The starting design is a nanobody against a bacterial STAS domain-containing protein.

Target: MEKNFIMELRHGYDADFINLSGTIDYDAGTSLEELLEIVKRPKIRVDFSKVGRINSMGIAFLLRCFKKLRDDKGAEISLVGLNSMHTMLFKMTGVFLLANPEN

Starting nanobody: QVQLQESGGGLVQAGGSLRLSCAASGSTSSIYLMGWYRQAPGKQRELVAVINYRGTAYADSVKGRFTISRDNAKNTVYLQMDSLRPEDTAVYYCNAQASRGPDGDYWGQGTQVTVSS

Here is the predicted structure of the unmutated complex.
């Protein structure tokens, strides 16, 4: 059973911290589009540790969101908590051109 | 729309080889990534290998044994599986990701691979 997408943001001293959970698909679009308006720090850390599946629409929303954050706000985006599936998909779809994985 | 047709599954002894094929038809120009997933009984479907113009990527469990390749003229993707192990036993699914469409993903019906010890 796939879980509903949830996004939680916390403003830190020098970075914004975003926790994602559930499935990233078409339901995630509205929440991901809001990131451009609610992010306040130039450093953004996005945690995928509770994320399961990411389909093609989910990838498209992530690419669009991360590109706008980088281009419009100069954001430095770090990705944490990626599993093997996330890493393979992000490498091949170009997500890592916009955001950096952290070990 | 995109349709995916898998073939090449079957029963093979450990140490053997199989080659899976996935022929794509329909509106294939929108496809930007193709790959193979597998699902063993009682387990979640896992990504095995992917290919596009940027190259290829593999799950750690199959690196060095499986090779994904593409014949653009035939719109067909292959998974060459060598040195097969009983733990490779699964239904293998072809997947295509496209830039448009309601779900964005297309799946084949699956082909069974059974590796006997």
């Amino acid at each position: 059973m796939e879980k509903n997408f949830i996004m939680e943001l916390r403003h830190g001293y020098d970075a914004d911290f975003i926790n994602l959970s559930g499935t990233i698909d078409y339901d995630a679009g509205t929440s991901l589009e809001e990131l451009l308006e609610i992010v306040k720090r130039p450093k953004i850390r996005v945690d995928f540790s509770k994320v399961g599946r990411i389909n093609s629409m989910g990838i498209a929303f992530l690419l669009r969101c991360f590109k706008k954050l980088r281009d419009d706000k100069g954001a430095e985006i770090s990705l944490v908590g990626l599993n093997s599936m996330h890493t393979m998909l992000f490498k091949m779809t170009g997500v890592f051109l916009l955001a950096n994985p952290e070990n | 729309q995109v349709q995916l047709q898998e073939s090449g599954g079957g029963l093979v002894q450990a140490g053997g080889s199989l080659r899976l094929s996935c022929a794509a038809s329909g509106s294939t120009s929108s496809i930007y990534l193709m790959g193979w997933y597998r699902q063993a009984p009682g387990k979640q479907r896992e990504l095995v290998a992917v290919i596009n113009y940027r190259g290829t990527a593999y799950a750690d469990s199959v690196k060095g044994r499986f090779t994904i390749s593409r014949d653009n003229a035939k719109n067909t993707v292959y998974l060459q599986m060598d040195s097969l192990r009983p733990e490779d036993t699964a239904v293998y699914y072809c997947n295509a990701q496209a830039s448009r469409g309601p779900d964005g993903d297309y799946w084949g019906q699956g082909t069974q691979v059974t590796v006997s010890s």

Numbering runs sequentially along each chain, not by an antibody scheme. The binder's L33, V50, R54 and A57 gather around target M92, whose backbone hydrogen-bonds to binder N52, while framework L47 lies against target M85, M88 and L89. From CDR3, Q97, G104 and D105 meet target S56.

All structures and changes in binding here come from prediction, not experiment. Each step makes swaps in the incumbent, the best design so far. Residues are the binder's unless marked as the target's.

The first step is G55→E/D103→G/D105→E. G55 grazes target M92, D103 grazes target N55, S56 and M57, and D105 hydrogen-bonds to target S56. Computed binding goes down sharply, and no reliable pose emerges. Glutamate keeps the charge at 105 but may overreach those bonds.

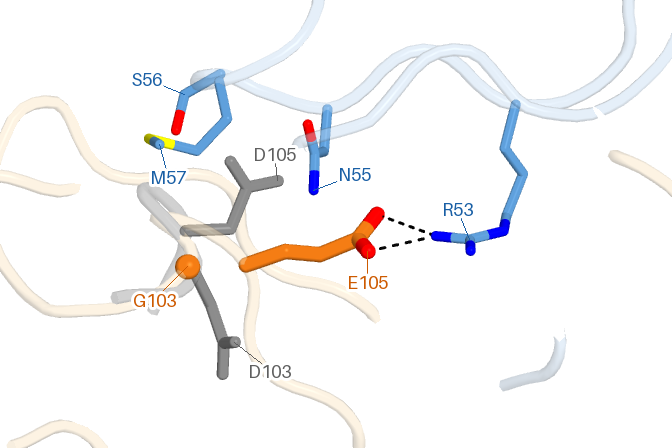
D105→E/D103→G near target N55, S56 and M57, with old side chains gray, new ones orange and target residues blue. Throughout, dashed lines are the polar contacts of just the one model drawn; some don't hold up in repeat predictions, and the text doesn't count them.

A57→G/Q97→R/D105→K changes an alanine resting on target M88 and M92 and two partners of target S56. Predicted affinity is far lower, with the docking uncertain. The added positive charges may sit poorly near target R53.

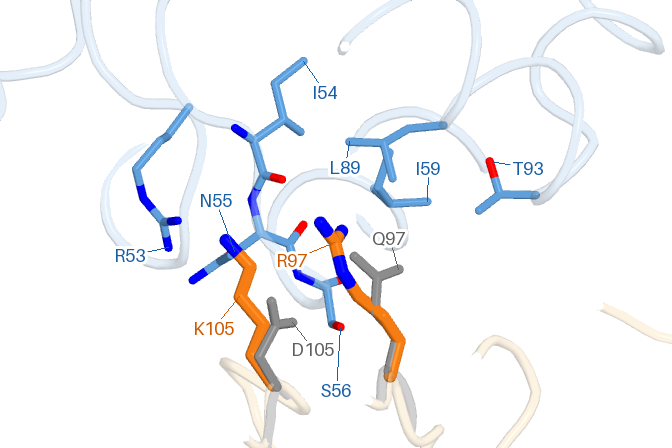
Q97→R/D105→K overlaid on the incumbent's pose, near target R53 and S56.

In N52→V/Y58→M/Q97→V, the old residues respectively bond to target M92's backbone, brush target M88 and press on target S56. The variant is predicted to bind much more weakly and has no dependable placement. Valine cannot supply N52's side-chain hydrogen bond, a plausible cost.

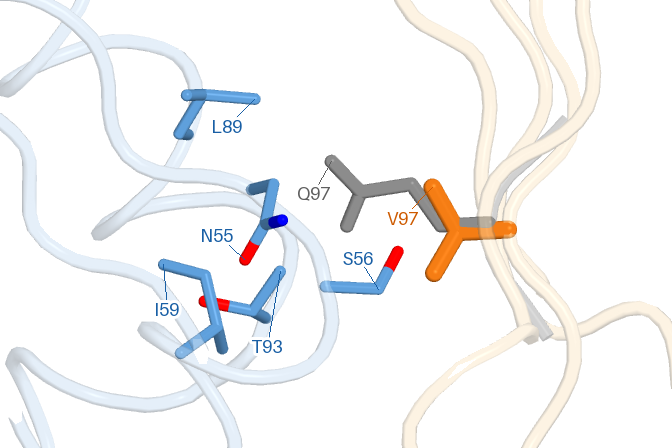
Q97→V overlaid on the incumbent's pose, near target S56 and L89.

A57→N/Q97→M/S99→T revisits A57, on target M88 and M92, and Q97, on target S56; S99 has no lasting contact. Computed binding goes up greatly, making this the incumbent. N57 keeps only target M92, T99 stays free, and M97 reaches target N55, S56 and L89. Flexible, nonpolar methionine probably suits the leucine better than an amide does, though the swaps share the credit.

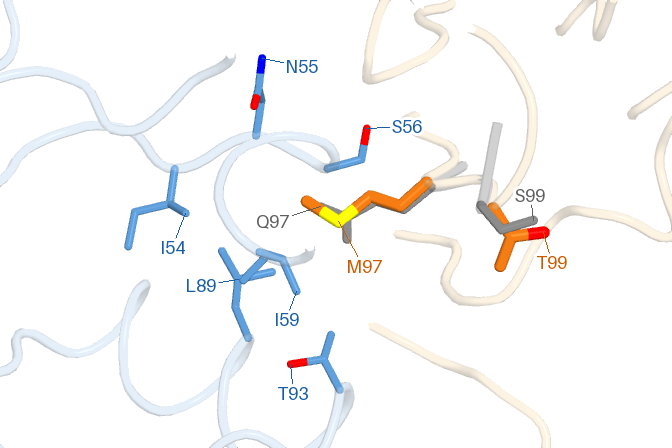
Q97→M/S99→T with target N55, S56 and L89.

Next comes N57→K/A59→H/G104→R. N57 lies on target M92, A59 skims target S84 and M88, and G104's backbone hydrogen-bonds to target S56. The set is expected to hurt badly, and the model cannot place it confidently. Arginine may crowd the backbone's close approach.

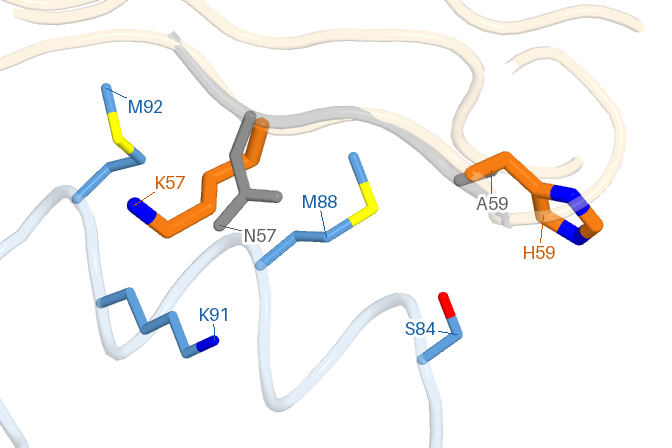
N57→K/A59→H overlaid on the incumbent's pose, near target M88, K91 and M92.

L33→P/A59→V/G104→D alters those same positions 59 and 104, plus a leucine lying against target M92. Predicted affinity is much lower, without a trustworthy pose. Proline may both distort the backbone and withdraw nonpolar cover from the methionine.

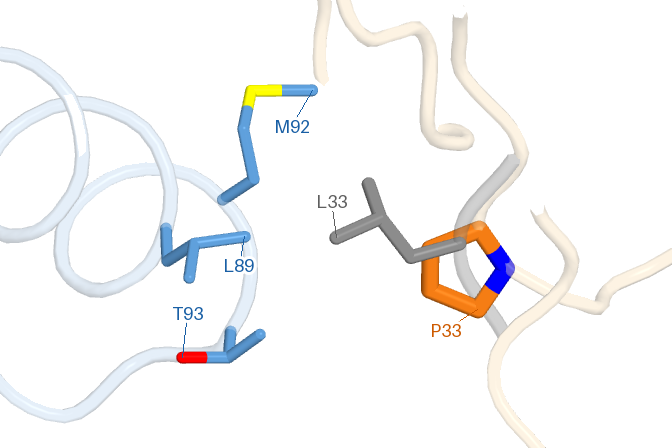
L33→P overlaid on the incumbent's pose, near target M92 and T93.

In Y32→F/Y53→S/R100→G, only Y32 has a steady partner, target T93. This design is predicted to bind more tightly and becomes the incumbent. F32 touches target S56 as well as T93, while S53 and G100 form no regular contacts. Shedding the hydroxyl may let the ring settle closer, but the other swaps could matter too.

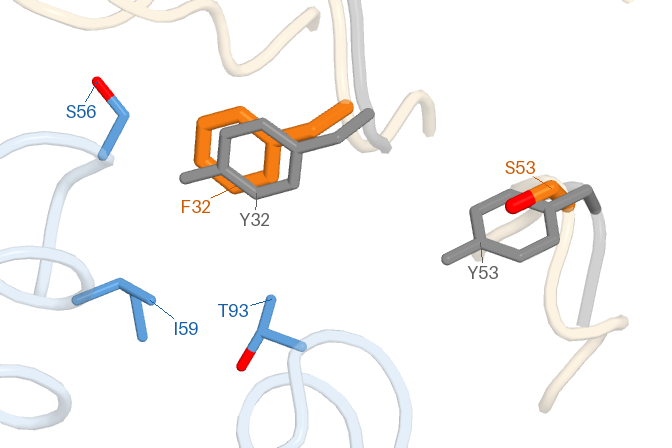
Y32→F/Y53→S with target S56, I59 and T93.

Y58→V/A59→F/M97→N replaces two residues at the edge of target M88 and the methionine spanning target N55, S56 and L89. Computed binding goes down steeply, leaving the pose in doubt. Short, polar asparagine seems a poor partner for that leucine.

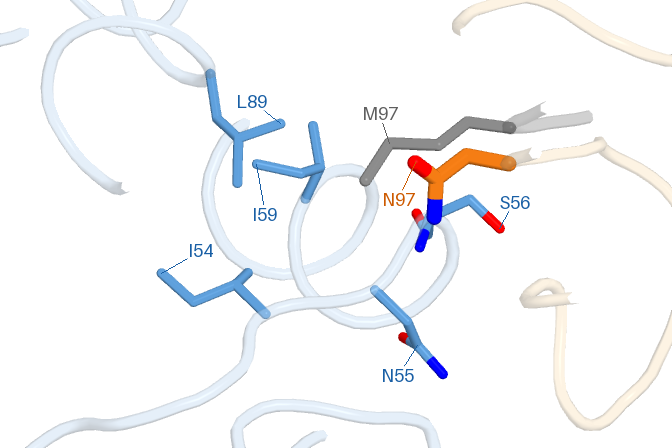
M97→N with target N55, S56 and L89.

With V50→S/T56→Y/G104→Y, the changes fall on V50, against target M92, T56, just touching it, and the glycine bonded to target S56. They are expected to hurt greatly, and no convincing complex forms. Serine offers less nonpolar surface, and tyrosine may not fit at 104.

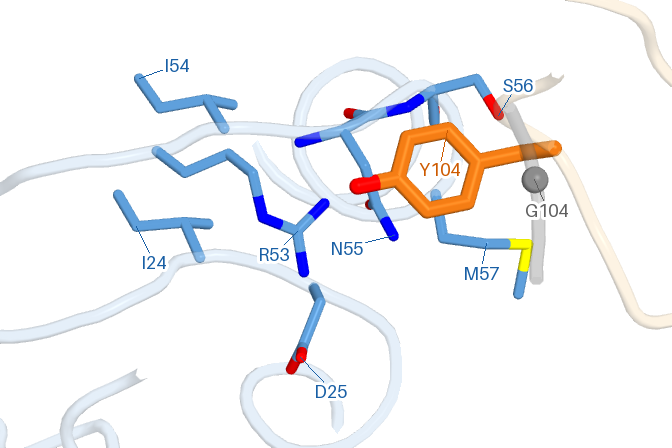
G104→Y overlaid on the incumbent's pose, near target N55, S56 and M57.

F32→Y/S53→Y/M97→Q restores three starting residues. F32 touches target S56 and T93, S53 nothing consistently, and M97 target N55, S56 and L89. Predicted affinity is far lower, and the placement unreliable. This suggests that some of these residues underlie the earlier gains, without showing which.

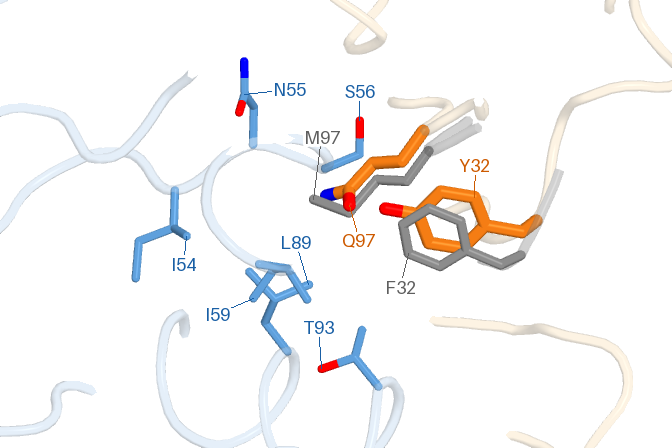
M97→Q/F32→Y with target S56, L89 and T93.

G55→Q/N57→D/D105→L changes two neighbours of target M92 and the aspartate that touches target N55 and bonds to target S56. The variant is predicted to bind far more weakly. Q55 and N52 now rest on target M92, D57 forms a salt bridge with target K91, and D103 bonds to target N55. L105 keeps target N55 but cannot hydrogen-bond through its side chain, and M97 loses target L89. Those losses probably outweigh the additions.

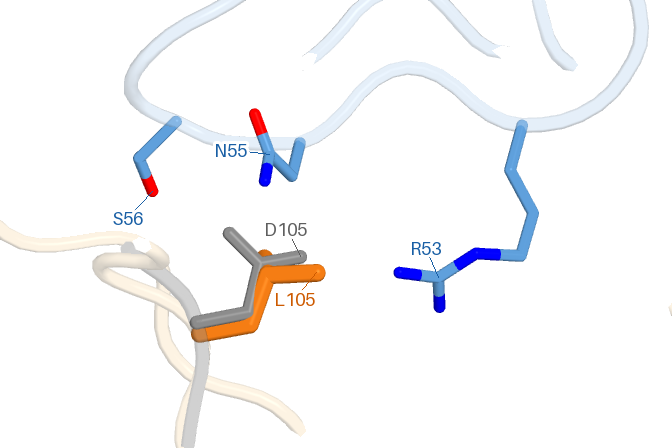
D105→L with target R53, N55 and S56.

T56→G/M97→A/D105→E takes on a light contact with target M92 and two residues facing target N55 and S56. Computed binding goes down heavily, with no credible pose. Alanine is likely too short to reach target L89 as M97 does.

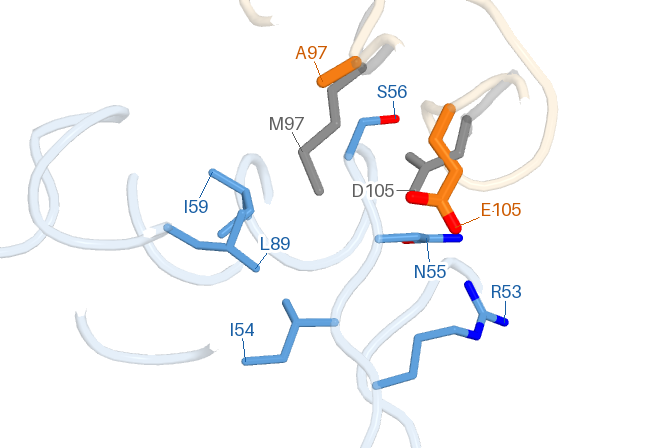
D105→E/M97→A overlaid on the incumbent's pose, near target S56 and L89.

N52→Y/T56→V/D105→R replaces the side chains hydrogen-bonded to target M92 and S56, along with T56 at the fringe of target M92. Predicted affinity is much lower, and the docking unresolved. The larger replacements probably cannot reproduce that short-range geometry.

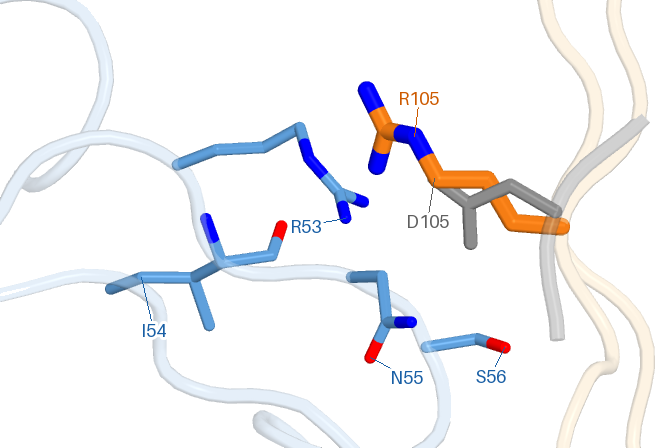
D105→R overlaid on the incumbent's pose, near target R53 and S56.

In N52→D/Y58→W/A59→I, N52 bonds to target M92's backbone and the other two brush target M88. The swaps are expected to hurt severely, and the pose is uncertain. Aspartate resembles asparagine in shape but cannot donate a hydrogen bond to a carbonyl, which may matter here.

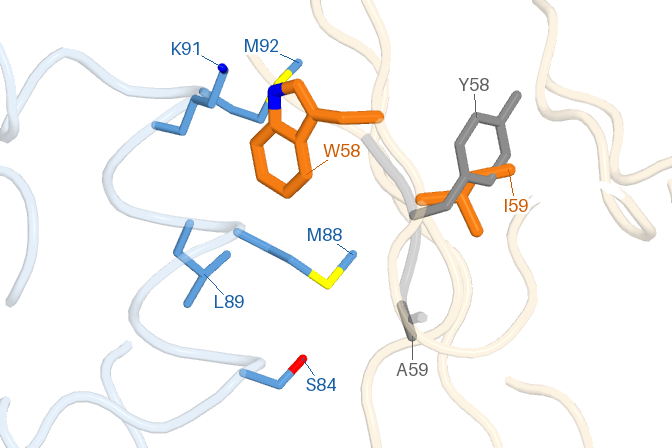
Y58→W/A59→I overlaid on the incumbent's pose, near target S84 and M88.

G55→T/N57→D/G104→L alters two residues beside target M92 and the glycine at target S56. Computed binding goes down a long way. T55 and N52 rest on target M92, D57 again pairs with target K91, and D103 bonds to target N55, but L104 merely grazes target S56. Losing that backbone bond, or N57's contact with the methionine, may cost more than an exposed salt bridge returns.

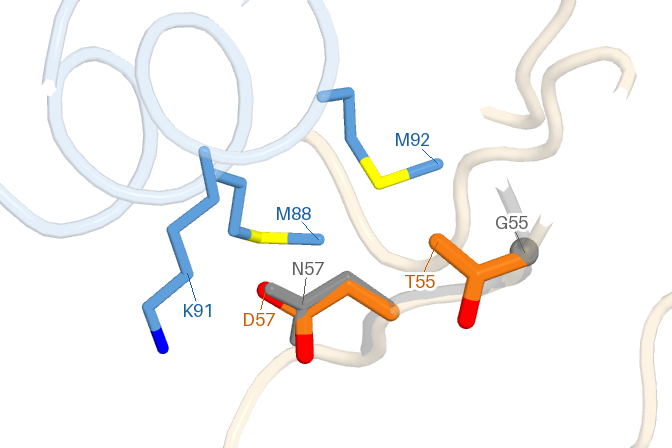
N57→D/G55→T with target M88, K91 and M92.

V50→F/N57→S/A59→W changes two residues lying on target M92 and one skimming target S84 and M88. This design is predicted to bind much more weakly and finds no assured position. The big rings may overfill space that suits valine and alanine.

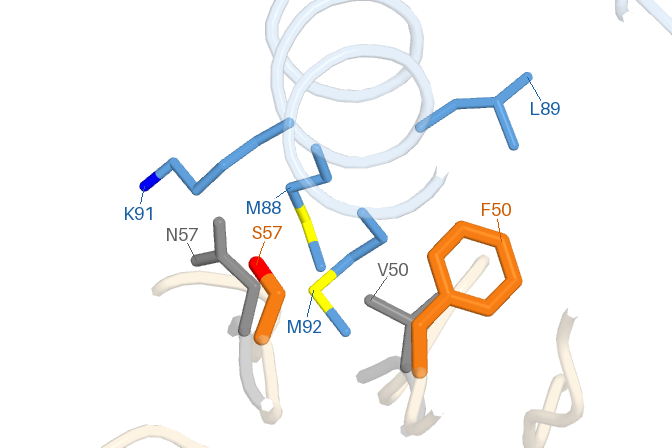
V50→F/N57→S with target M88, L89 and M92.

G55→I/A98→R/D103→Q involves only faint contacts, with target M92, S56 and N55 respectively. Predicted affinity is far lower, with no reliable pose. The contacts do not explain this result.

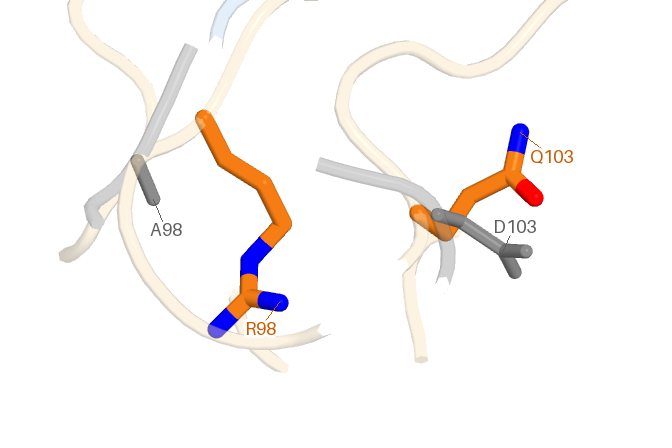
A98→R/D103→Q, with no target residue close enough to draw.

L33→R/I51→F/D103→A replaces L33, which covers target M92, I51, which grazes it, and D103, which brushes target N55. Computed binding goes down sharply, and the placement is doubtful. A charge beside the greasy methionine is a likely liability.

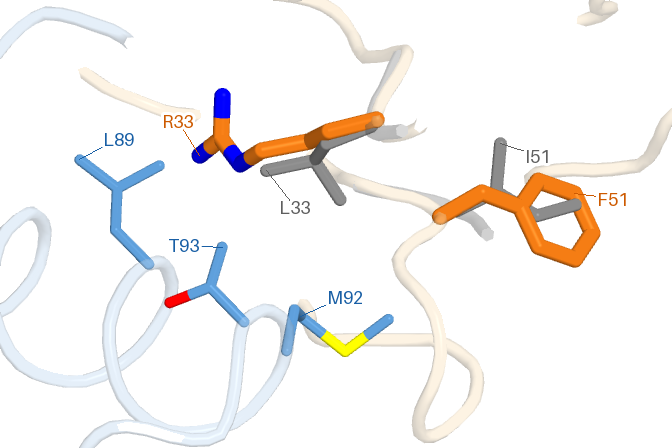
L33→R/I51→F overlaid on the incumbent's pose, near target L89, M92 and T93.

The best design overall carries Y32→F/Y53→S/A57→N/Q97→M/S99→T/R100→G. It is predicted to bind far more tightly than the start, though its modelled interface is only moderately confident.

Final nanobody: QVQLQESGGGLVQAGGSLRLSCAASGSTSSIFLMGWYRQAPGKQRELVAVINSRGTNYADSVKGRFTISRDNAKNTVYLQMDSLRPEDTAVYYCNAMATGGPDGDYWGQGTQVTVSS

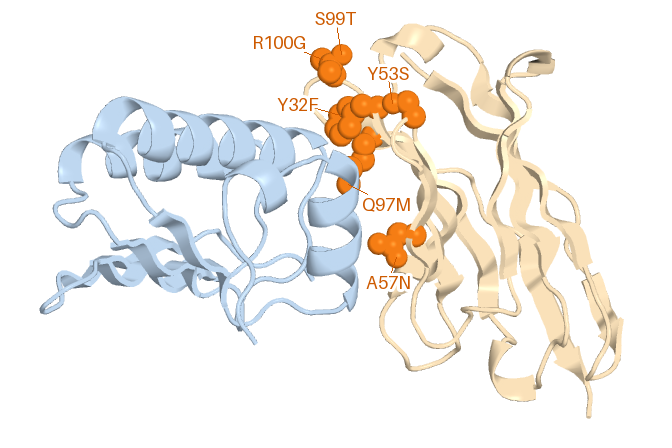
The whole final complex, with the target pale blue, the binder pale orange and side chains that differ from the start as orange spheres.

Since no swap is tested alone, preferences at single positions remain inferences. The predictions favor nonpolar cover for the target's helical patch: L33 and V50 on target M92, L47 on target M85, M88 and L89, a long, flexible M97 reaching target L89, and F32 against target S56 and T93. They also favor compact polar partners: N52 bonded to target M92's backbone, neutral N57 beside that methionine, and D105 and the backbone of G104 bonded to target S56.

They disfavor designs that shorten residue 97 or make it polar, put charge or proline at 33, enlarge 55, 59 or 104, or replace N52 or D105, even with near relatives. Designs that trade contact with target M92 for a salt bridge to target K91 also fare poorly. What this target appears to want is a snug nonpolar fit around its M92 and L89, with the hydrogen bonds to its S56 left intact.